# Nanobody variants against Hippea glutaredoxin

The target is glutaredoxin from Hippea: MKSIKELPETKGKYVLMFVSNHCPYCRQMEKLMKQIEKDYLDKGIEFYVLNISSNPEIATKYNIMSTPLTYFMNGKEVVGKEMGAVSKRAVELELEELLKAGEFIKKIKKLFGFGKG

The starting nanobody, numbered sequentially along its chain: EVQLVESGGGLVQAGDSLRLSCTASGRTSGIISMAWFRQAPGKEREFVSVINWLSGKTDYADSVRGRFSISADSAKNTVYLQMNSLKPEDTAVYYCAVSRLLPDTLRTAASDYNHWGQGTQVTVSS

Structure prediction before any mutation:
């Protein structure tokens, strides 16, 4: 997982986990996410962690009320969200939905040649 | 995928009240904001009100501020629009919409909403 200080400016798919210093379940979820990351990097999903204790302005900007909080992102769009500690299966289900996000529109654009410009 | 169903529209007299409901179902976990828009015949869809799902923060179009109130019941995945002191110019199809966009701001542009309900007609006679 890559540690970041601000949300990435990407149109791609990524996982964004907010953590804090006094967060008993954050270490559990970071460990789980590192295990899962190995299976999804070759599928175009980046994994990020952002510590709001070190970046309190981010907590305000994005209205982060508690940690851990995990967003499953396609660009600026939240495809899914998990609060607190969750199972490996719950994370994998969210990642499978994330892989599907935007695929219909991409397929239409490719079929009609929009992406060649 | 999220489905949005509006209800509560109808024909009323000027000065009356109505309460609209919008229930979200299906994939609701990524919802950031829910909003009401309206569209009168021959006009563009215009912003009415928004509520942030987590924080409960709200905003209103100037034309309805003080008369309309948006609220949410997260246990029912439902938002409400209480419309008081209705005027003939409030006549429109009212649409519920969902935004999944970050950052978590109170978004008033229709282009920031990718998921829309079918709409419910509100008609206010003089």
């Amino acid at each position: 997982m890559k540690s970041i200080k601000e949300l990435p400016e990407t149109k791609g798919k990524y996982v964004l986990m907010f953590v804090s210093n006094h967060c008993p379940y954050c270490r559990q979820m970071e460990k789980l996410m590192k295990q899962i990351e190995k299976d999804y990097l070759d599928k175009g999903i980046e994994f990020y962690v952002l510590n709001i204790s070190s970046n309190p302005e981010i907590a305000t900007k994005y209205n982060i009320m508690s940690t851990p909080l995990t967003y499953f992102m396609n660009g600026k769009e939240v495809v899914g969200k998990e609060m607190g500690a969750v199972s490996k299966r719950a994370v994998e289900l969210e990642l499978e939905e994330l892989l599907k996000a935007g695929e219909f529109i991409k397929k239409i654009k490719k079929l009609f040649g929009f992406g060649k410009g | 995928e999220v489905q949005l169903v509006e209800s509560g529209g109808g024909l009323v007299q000027a000065g009356d009240s109505l309460r609209l409901s919008c229930t979200a179902s299906g994939r609701t976990s990524g919802i950031i904001s829910m909003a009401w828009f309206r569209q009168a015949p021959g006009k563009e869809r215009e912003f009415v009100s928004v509520i942030n799902w987590l924080s409960g923060k709200t905003d209103y179009a100037d034309s309805v501020r003080g008369r309309f109130s948006i609220s949410a019941d997260s246990a029912k995945n439902t938002v409400y629009l209480q419309m008081n002191s209705l005027k003939p110019e409030d006549t429109a199809v009212y649409y519920c919409a969902v935004s999944r966009l970050l950052p978590d701001t109170l978004r008033t542009a229709a282009s920031d909403y990718n998921h829309w309900g079918q709409g419910t007609q509100v008609t206010v006679s003089s």

All structures and effects on binding here are computed predictions, not measurements.

## Arg100 to Ser

The nanobody's Arg100, in CDR3, lies against the target's Glu77 and Val78 and hydrogen-bonds to the Val78 backbone. With serine here, affinity is expected to be unchanged, so the starting design remains the incumbent. The side-chain contacts go, but the backbone-to-backbone bond with Val78 survives, suggesting that the main chain matters most here.

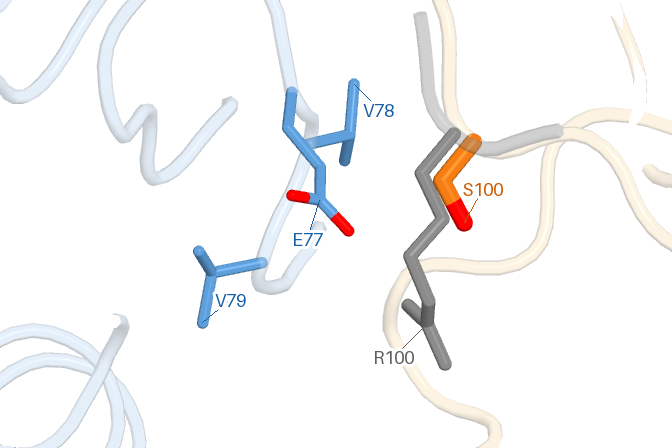
Arg100 to Ser beside the target's Glu77, Val78 and Val79, with the old side chain gray, the new one orange and target residues blue. These views use one predicted model apiece and draw its polar contacts as dashes; the text follows the consensus of the predictions, so the two can differ.

## Gly30 to Arg and Leu54 to Met

Gly30 in CDR1 grazes the target's Val78, Val79 and Gly80, while Leu54 in CDR2 brushes its Asn63, Tyr71 and Lys81. This variant is expected to be a much weaker binder. It cannot be placed reliably on the target. A long, charged arginine may suit the valines poorly, but the methionine could also be responsible.

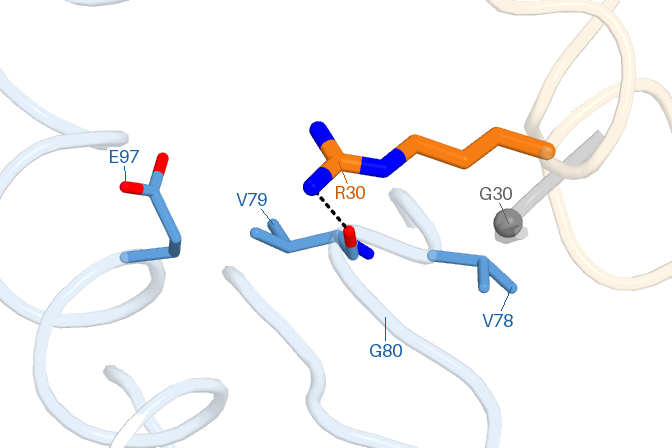
Gly30 to Arg, with the target's Val78, Val79, Gly80 and Glu97.

## Pro103 to Ser and Tyr113 to Phe

Both changes fall in CDR3, where Pro103 rests on the target's Tyr62 and Tyr113 makes no lasting target contact. Together they are expected to enhance affinity, and the variant becomes the incumbent. Ser103 only skims the target's Lys61 and Tyr62, Phe113 stays out of contact, and the binder's Asp104 now reaches Lys61. Removing the proline may let the loop settle differently, though neither change is tested alone.

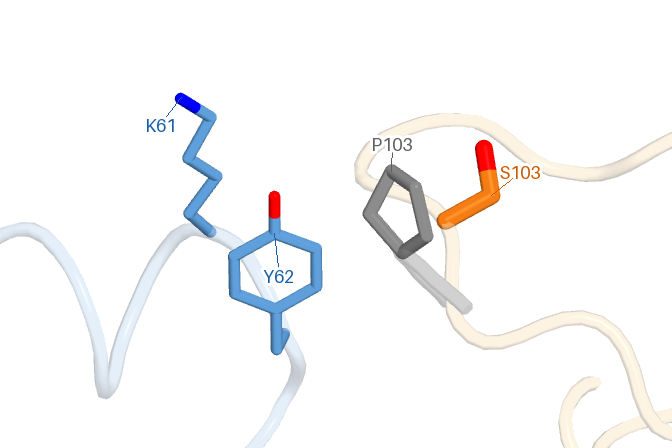
Pro103 to Ser, with the target's Lys61 and Tyr62.

## Arg100 to Thr and Leu102 to Phe

Arg100 hydrogen-bonds to the target backbone at Val78 and Val79. Leu102, also in CDR3, nestles among the target's Leu7, Tyr62, Tyr71 and Met73, its backbone bonded to that of Lys76. The pair is expected to reduce affinity sharply. Thr100 hydrogen-bonds to the target's Glu77, and Phe102 additionally reaches Phe18 and Val78. Since serine was tolerated at 100, the likelier problem is a ring that fits the hydrophobic pocket poorly.

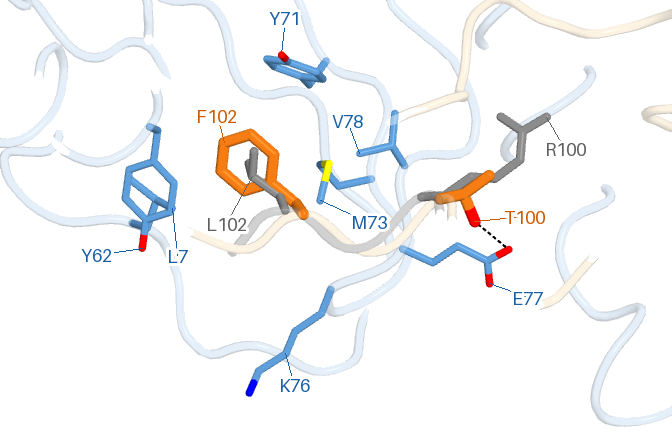
Leu102 to Phe and Arg100 to Thr, with the target's Leu7, Tyr62, Tyr71, Met73 and Lys76 to Val78.

## Gly30 to Val

Gly30 has no side chain and only glancing contact with the target's Val78, Gly80 and Lys81. The valine variant is expected to be a stronger binder and takes over as the incumbent. Val30 sits against the target's Val78 and Val79, probably covering nonpolar surface that glycine left exposed. The binder's Arg100 also gains a salt bridge to Glu77, while its Ser29 loses a hydrogen bond to the Lys81 backbone.

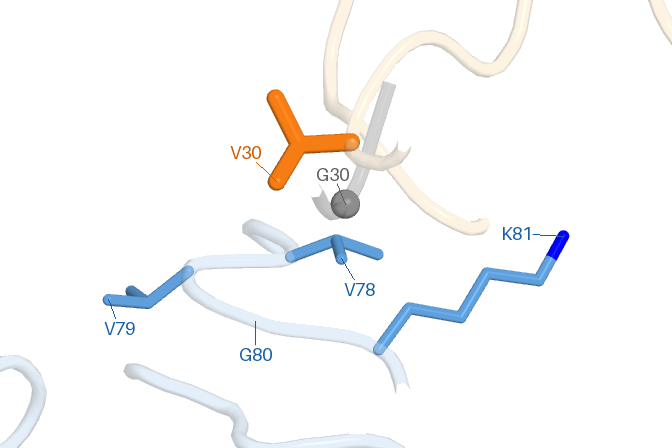
Gly30 to Val, with the target's Val78, Val79, Gly80 and Lys81.

## Ser29 to Gly and Asn52 to Gln

Ser29 in CDR1 lightly touches the target's Lys81, as Asn52 in CDR2 does its Asn63. These changes are expected to reduce affinity. Gly29 still brushes Lys81, and Gln52 holds no contact. Such small differences do not explain the loss.

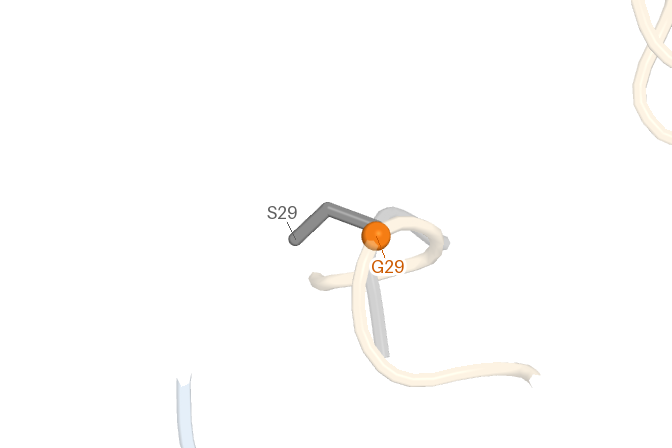
Ser29 to Gly, with no target residue near enough to draw.

## Asp104 to Glu

Asp104 in CDR3 leans on the target's Lys61 and Tyr62 and forms a salt bridge with the lysine. Glutamate is expected to leave affinity about the same, and the incumbent stays. Glu104 touches Lys61 without the salt bridge, so that ion pair seems to contribute little.

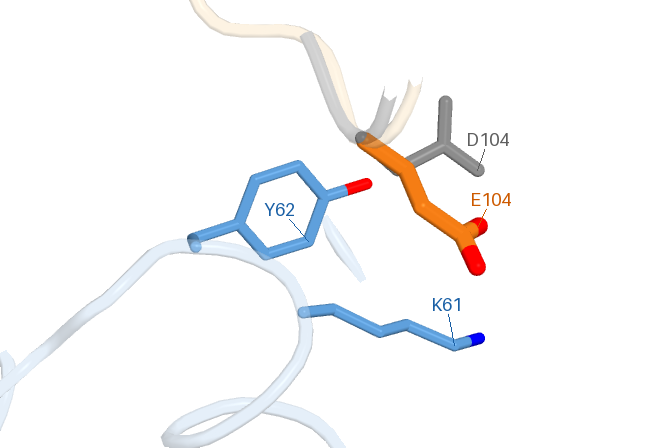
Asp104 to Glu, with the target's Lys61 and Tyr62.

## Arg100 to Lys and Ser103 to Gly

Arg100 pairs with the target's Glu77 and Val78 backbone, and Ser103 skims its Lys61 and Tyr62. The resulting variant is expected to be a weaker binder. Lys100 preserves both the salt bridge and the backbone bond, but the binder's Asp104 leaves Tyr62 and its Asn114 loses a hydrogen bond to Glu77. Glycine may make CDR3 too flexible, although its effect is not isolated.

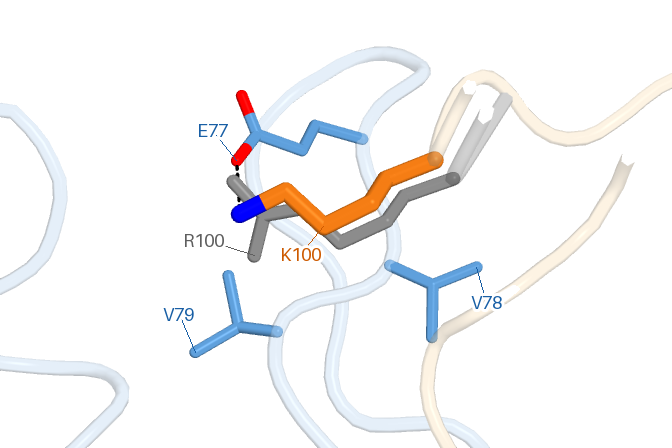
Arg100 to Lys, with the target's Glu77, Val78 and Val79.

## Arg100 to His and Asn114 to Arg

Both CDR3 residues engage the target's Glu77, Arg100 by a salt bridge and Asn114 by a hydrogen bond. Expected affinity hardly moves, and the incumbent is kept. His100 retains the backbone bond to Val78, while Arg114 lies against the target's Ile105. Either the Glu77 interactions are dispensable or the new contact offsets their loss.

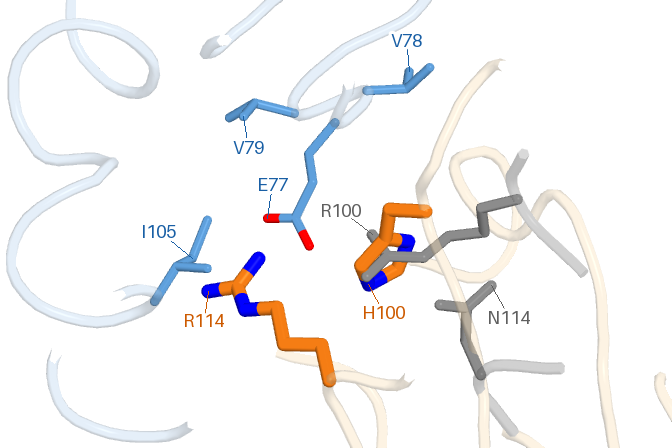
Arg100 to His and Asn114 to Arg, with the target's Glu77, Val78, Val79 and Ile105.

## Leu102 to Trp

Leu102 occupies the target pocket formed by Leu7, Tyr62, Tyr71 and Met73. With tryptophan, the nanobody is expected to be a far weaker binder. Trp102 keeps those contacts and the backbone bond to Lys76, and adds Val78. As with phenylalanine, touching more residues does not help, which suggests that an aromatic ring is too bulky to seat well.

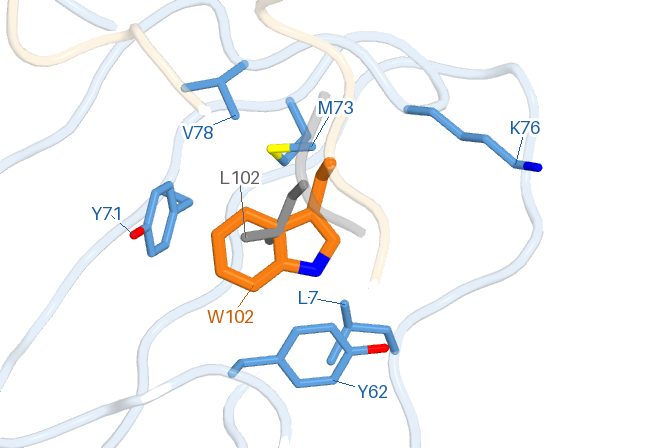
Leu102 to Trp, with the target's Leu7, Tyr62, Tyr71, Met73, Lys76 and Val78.

## Leu102 to Pro

Besides filling that pocket, Leu102 hydrogen-bonds through its backbone to the target's Lys76. Proline is expected to reduce affinity greatly. No dependable binding geometry emerges, plausibly because proline has no backbone NH to donate and cannot reach as deep as leucine.

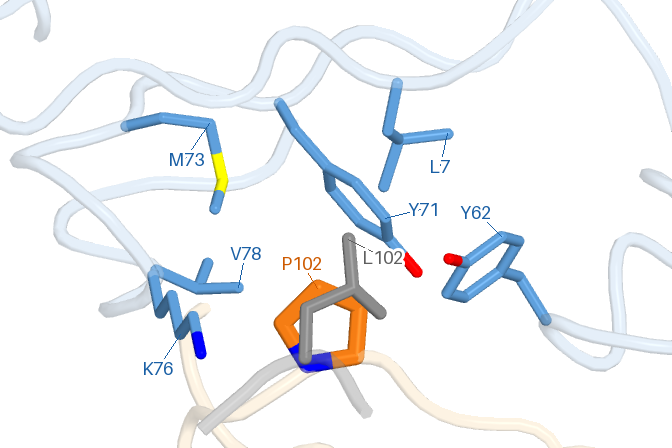
Leu102 to Pro, with the target's Leu7, Tyr62, Tyr71, Met73, Lys76 and Val78.

## Ser29 to Glu and Leu101 to Asn

Ser29 grazes the target's Lys81, and Leu101 in CDR3 lies across its Lys76 and Glu77. A weaker binder is expected from this combination. Glu29 puts negative charge near the target's Glu94, and Asn101 keeps only faint contact with leucine's partners. Repulsion, lost packing or both could account for the result.

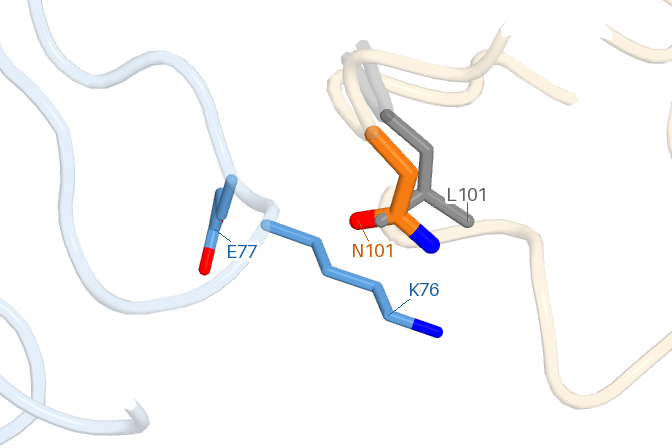
Leu101 to Asn, with the target's Lys76 and Glu77.

## Arg100 to Ala and Leu101 to Asp

These neighbors both contact the target's Glu77, with Arg100 also bonded to Val78 and Leu101 resting on Lys76. Changing them is expected to reduce affinity severely. Ala100 keeps only the backbone bond, Asp101 touches only Lys76, and the binder's Asn114 loses Glu77 too. Given the earlier tolerance at 100, suspicion falls on replacing a nonpolar side chain with an acid beside the target's glutamate.

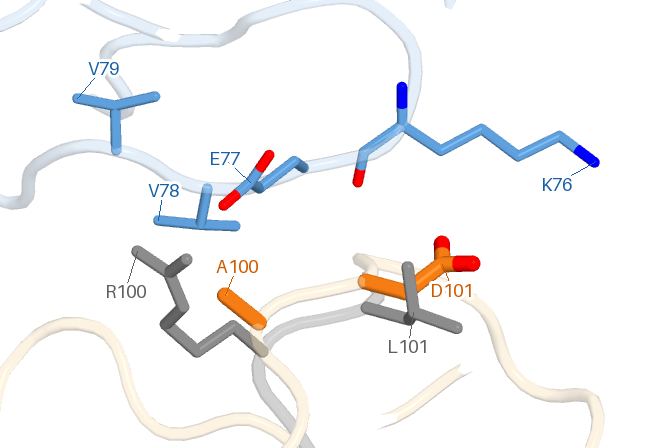
Arg100 to Ala and Leu101 to Asp, with the target's Lys76, Glu77, Val78 and Val79.

## Val30 to Tyr

Val30 sits against the target's Val78 and Val79. The tyrosine variant is expected to be a much weaker binder. Its placement on the target is uncertain, and a likely reason is that a space suited to valine cannot hold a large ring.

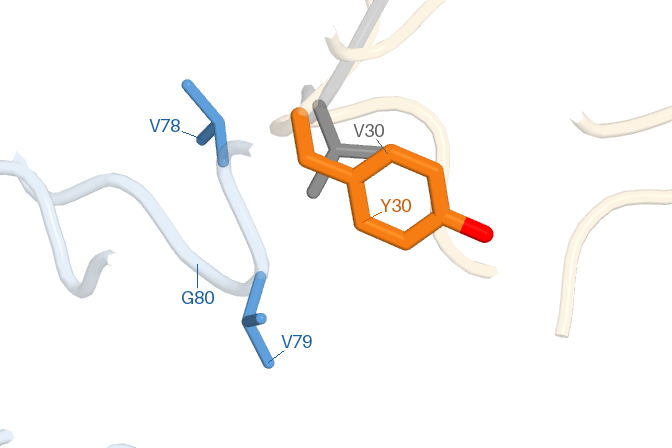
Val30 to Tyr, with the target's Val78, Val79 and Gly80.

## Val30 to Ile and Asp104 to Arg

Val30 covers the same target valines, and Asp104 forms its salt bridge with the target's Lys61. Together, these changes are expected to reduce affinity steeply. The complex is no longer modelled convincingly. Arginine could repel Lys61, or isoleucine could crowd position 30, and this variant cannot separate the two.

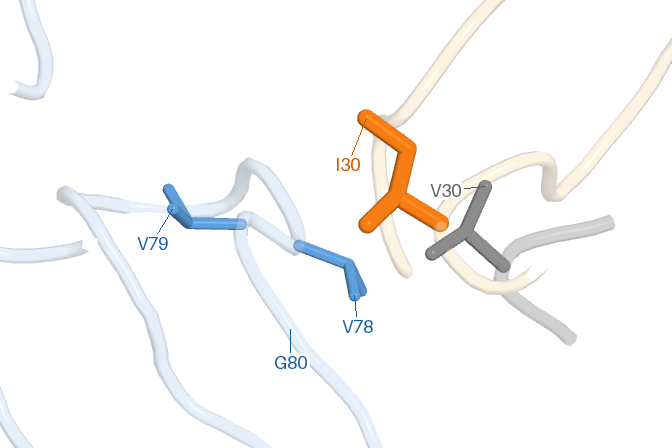
Val30 to Ile, with the target's Val78, Val79 and Gly80.

## Arg27 to Pro

Arg27 in CDR1 forms a salt bridge with the target's Glu94 and a hydrogen bond to its Val79 backbone. Proline here is expected to make a weaker binder. Pro27 holds no contact with the target, so the lost polar interactions are the probable cause, perhaps along with an altered loop shape.

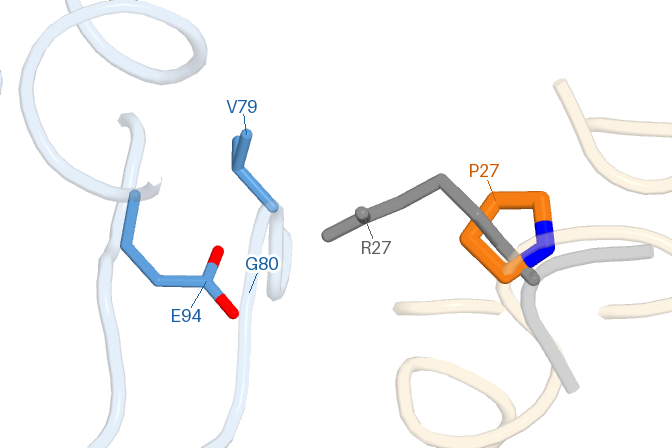
Arg27 to Pro, with the target's Val79, Gly80 and Glu94.

## Asp104 to Glu and Asn114 to Gln

Asp104 touches the target's Lys61 and Tyr62, while Asn114 hydrogen-bonds to its Glu77. Lengthening both side chains is expected to enhance affinity, and this variant becomes the incumbent. Glu104 rests on Lys61 without a salt bridge, and Gln114 lies against Glu77 without the hydrogen bond. Glu104 alone was neutral, which points to Gln114 or the combination, though the contacts do not reveal why.

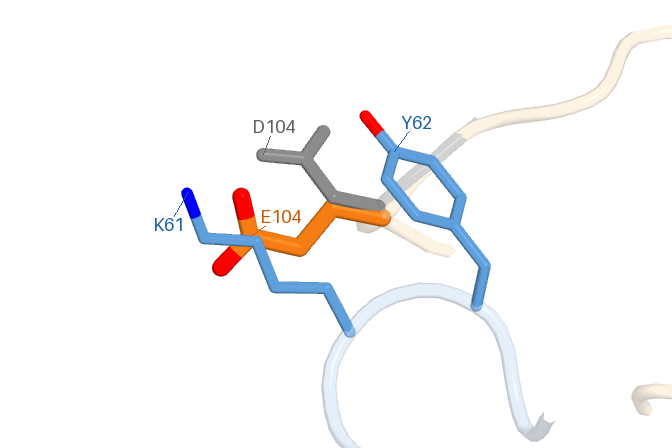
Asp104 to Glu, with the target's Lys61 and Tyr62.

## The final design

The best design overall carries Gly30 to Val, Pro103 to Ser, Asp104 to Glu, Tyr113 to Phe and Asn114 to Gln. It is expected to be a much stronger binder than the starting nanobody, and its interface is predicted with confidence.

Its sequence is: EVQLVESGGGLVQAGDSLRLSCTASGRTSVIISMAWFRQAPGKEREFVSVINWLSGKTDYADSVRGRFSISADSAKNTVYLQMNSLKPEDTAVYYCAVSRLLSETLRTAASDFQHWGQGTQVTVSS

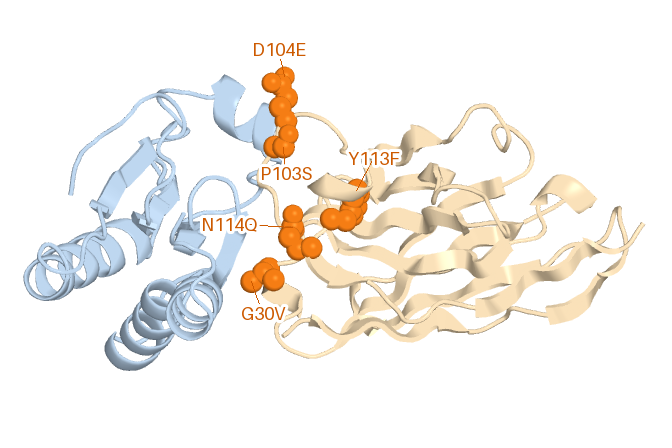
The final complex, with the target pale blue, the binder pale orange and side chains that differ from the start as orange spheres.

## What the predictions favor

The predictions favor a CDR3 that bonds backbone to backbone with the target's Lys76 and Val78 and places Leu102 in the pocket of Leu7, Tyr62, Tyr71 and Met73. Leu101 is worth keeping over Lys76 and Glu77, since both variants with a polar replacement fare worse, albeit alongside other changes. The side chain at binder position 100 appears more negotiable.

In CDR1, the predictions favor a compact nonpolar valine at 30, against the target's Val78 and Val79, and an arginine at 27 reaching Glu94. Either acid serves at binder position 104, beside the target's Lys61. Ser103, Phe113 and Gln114 are supported only as parts of paired changes.

Avoid aromatic rings at binder positions 30 and 102, and proline at 27 or 102. On less direct evidence, also avoid acids at 29 and 101, arginine at 30 or 104, and glycine at 103.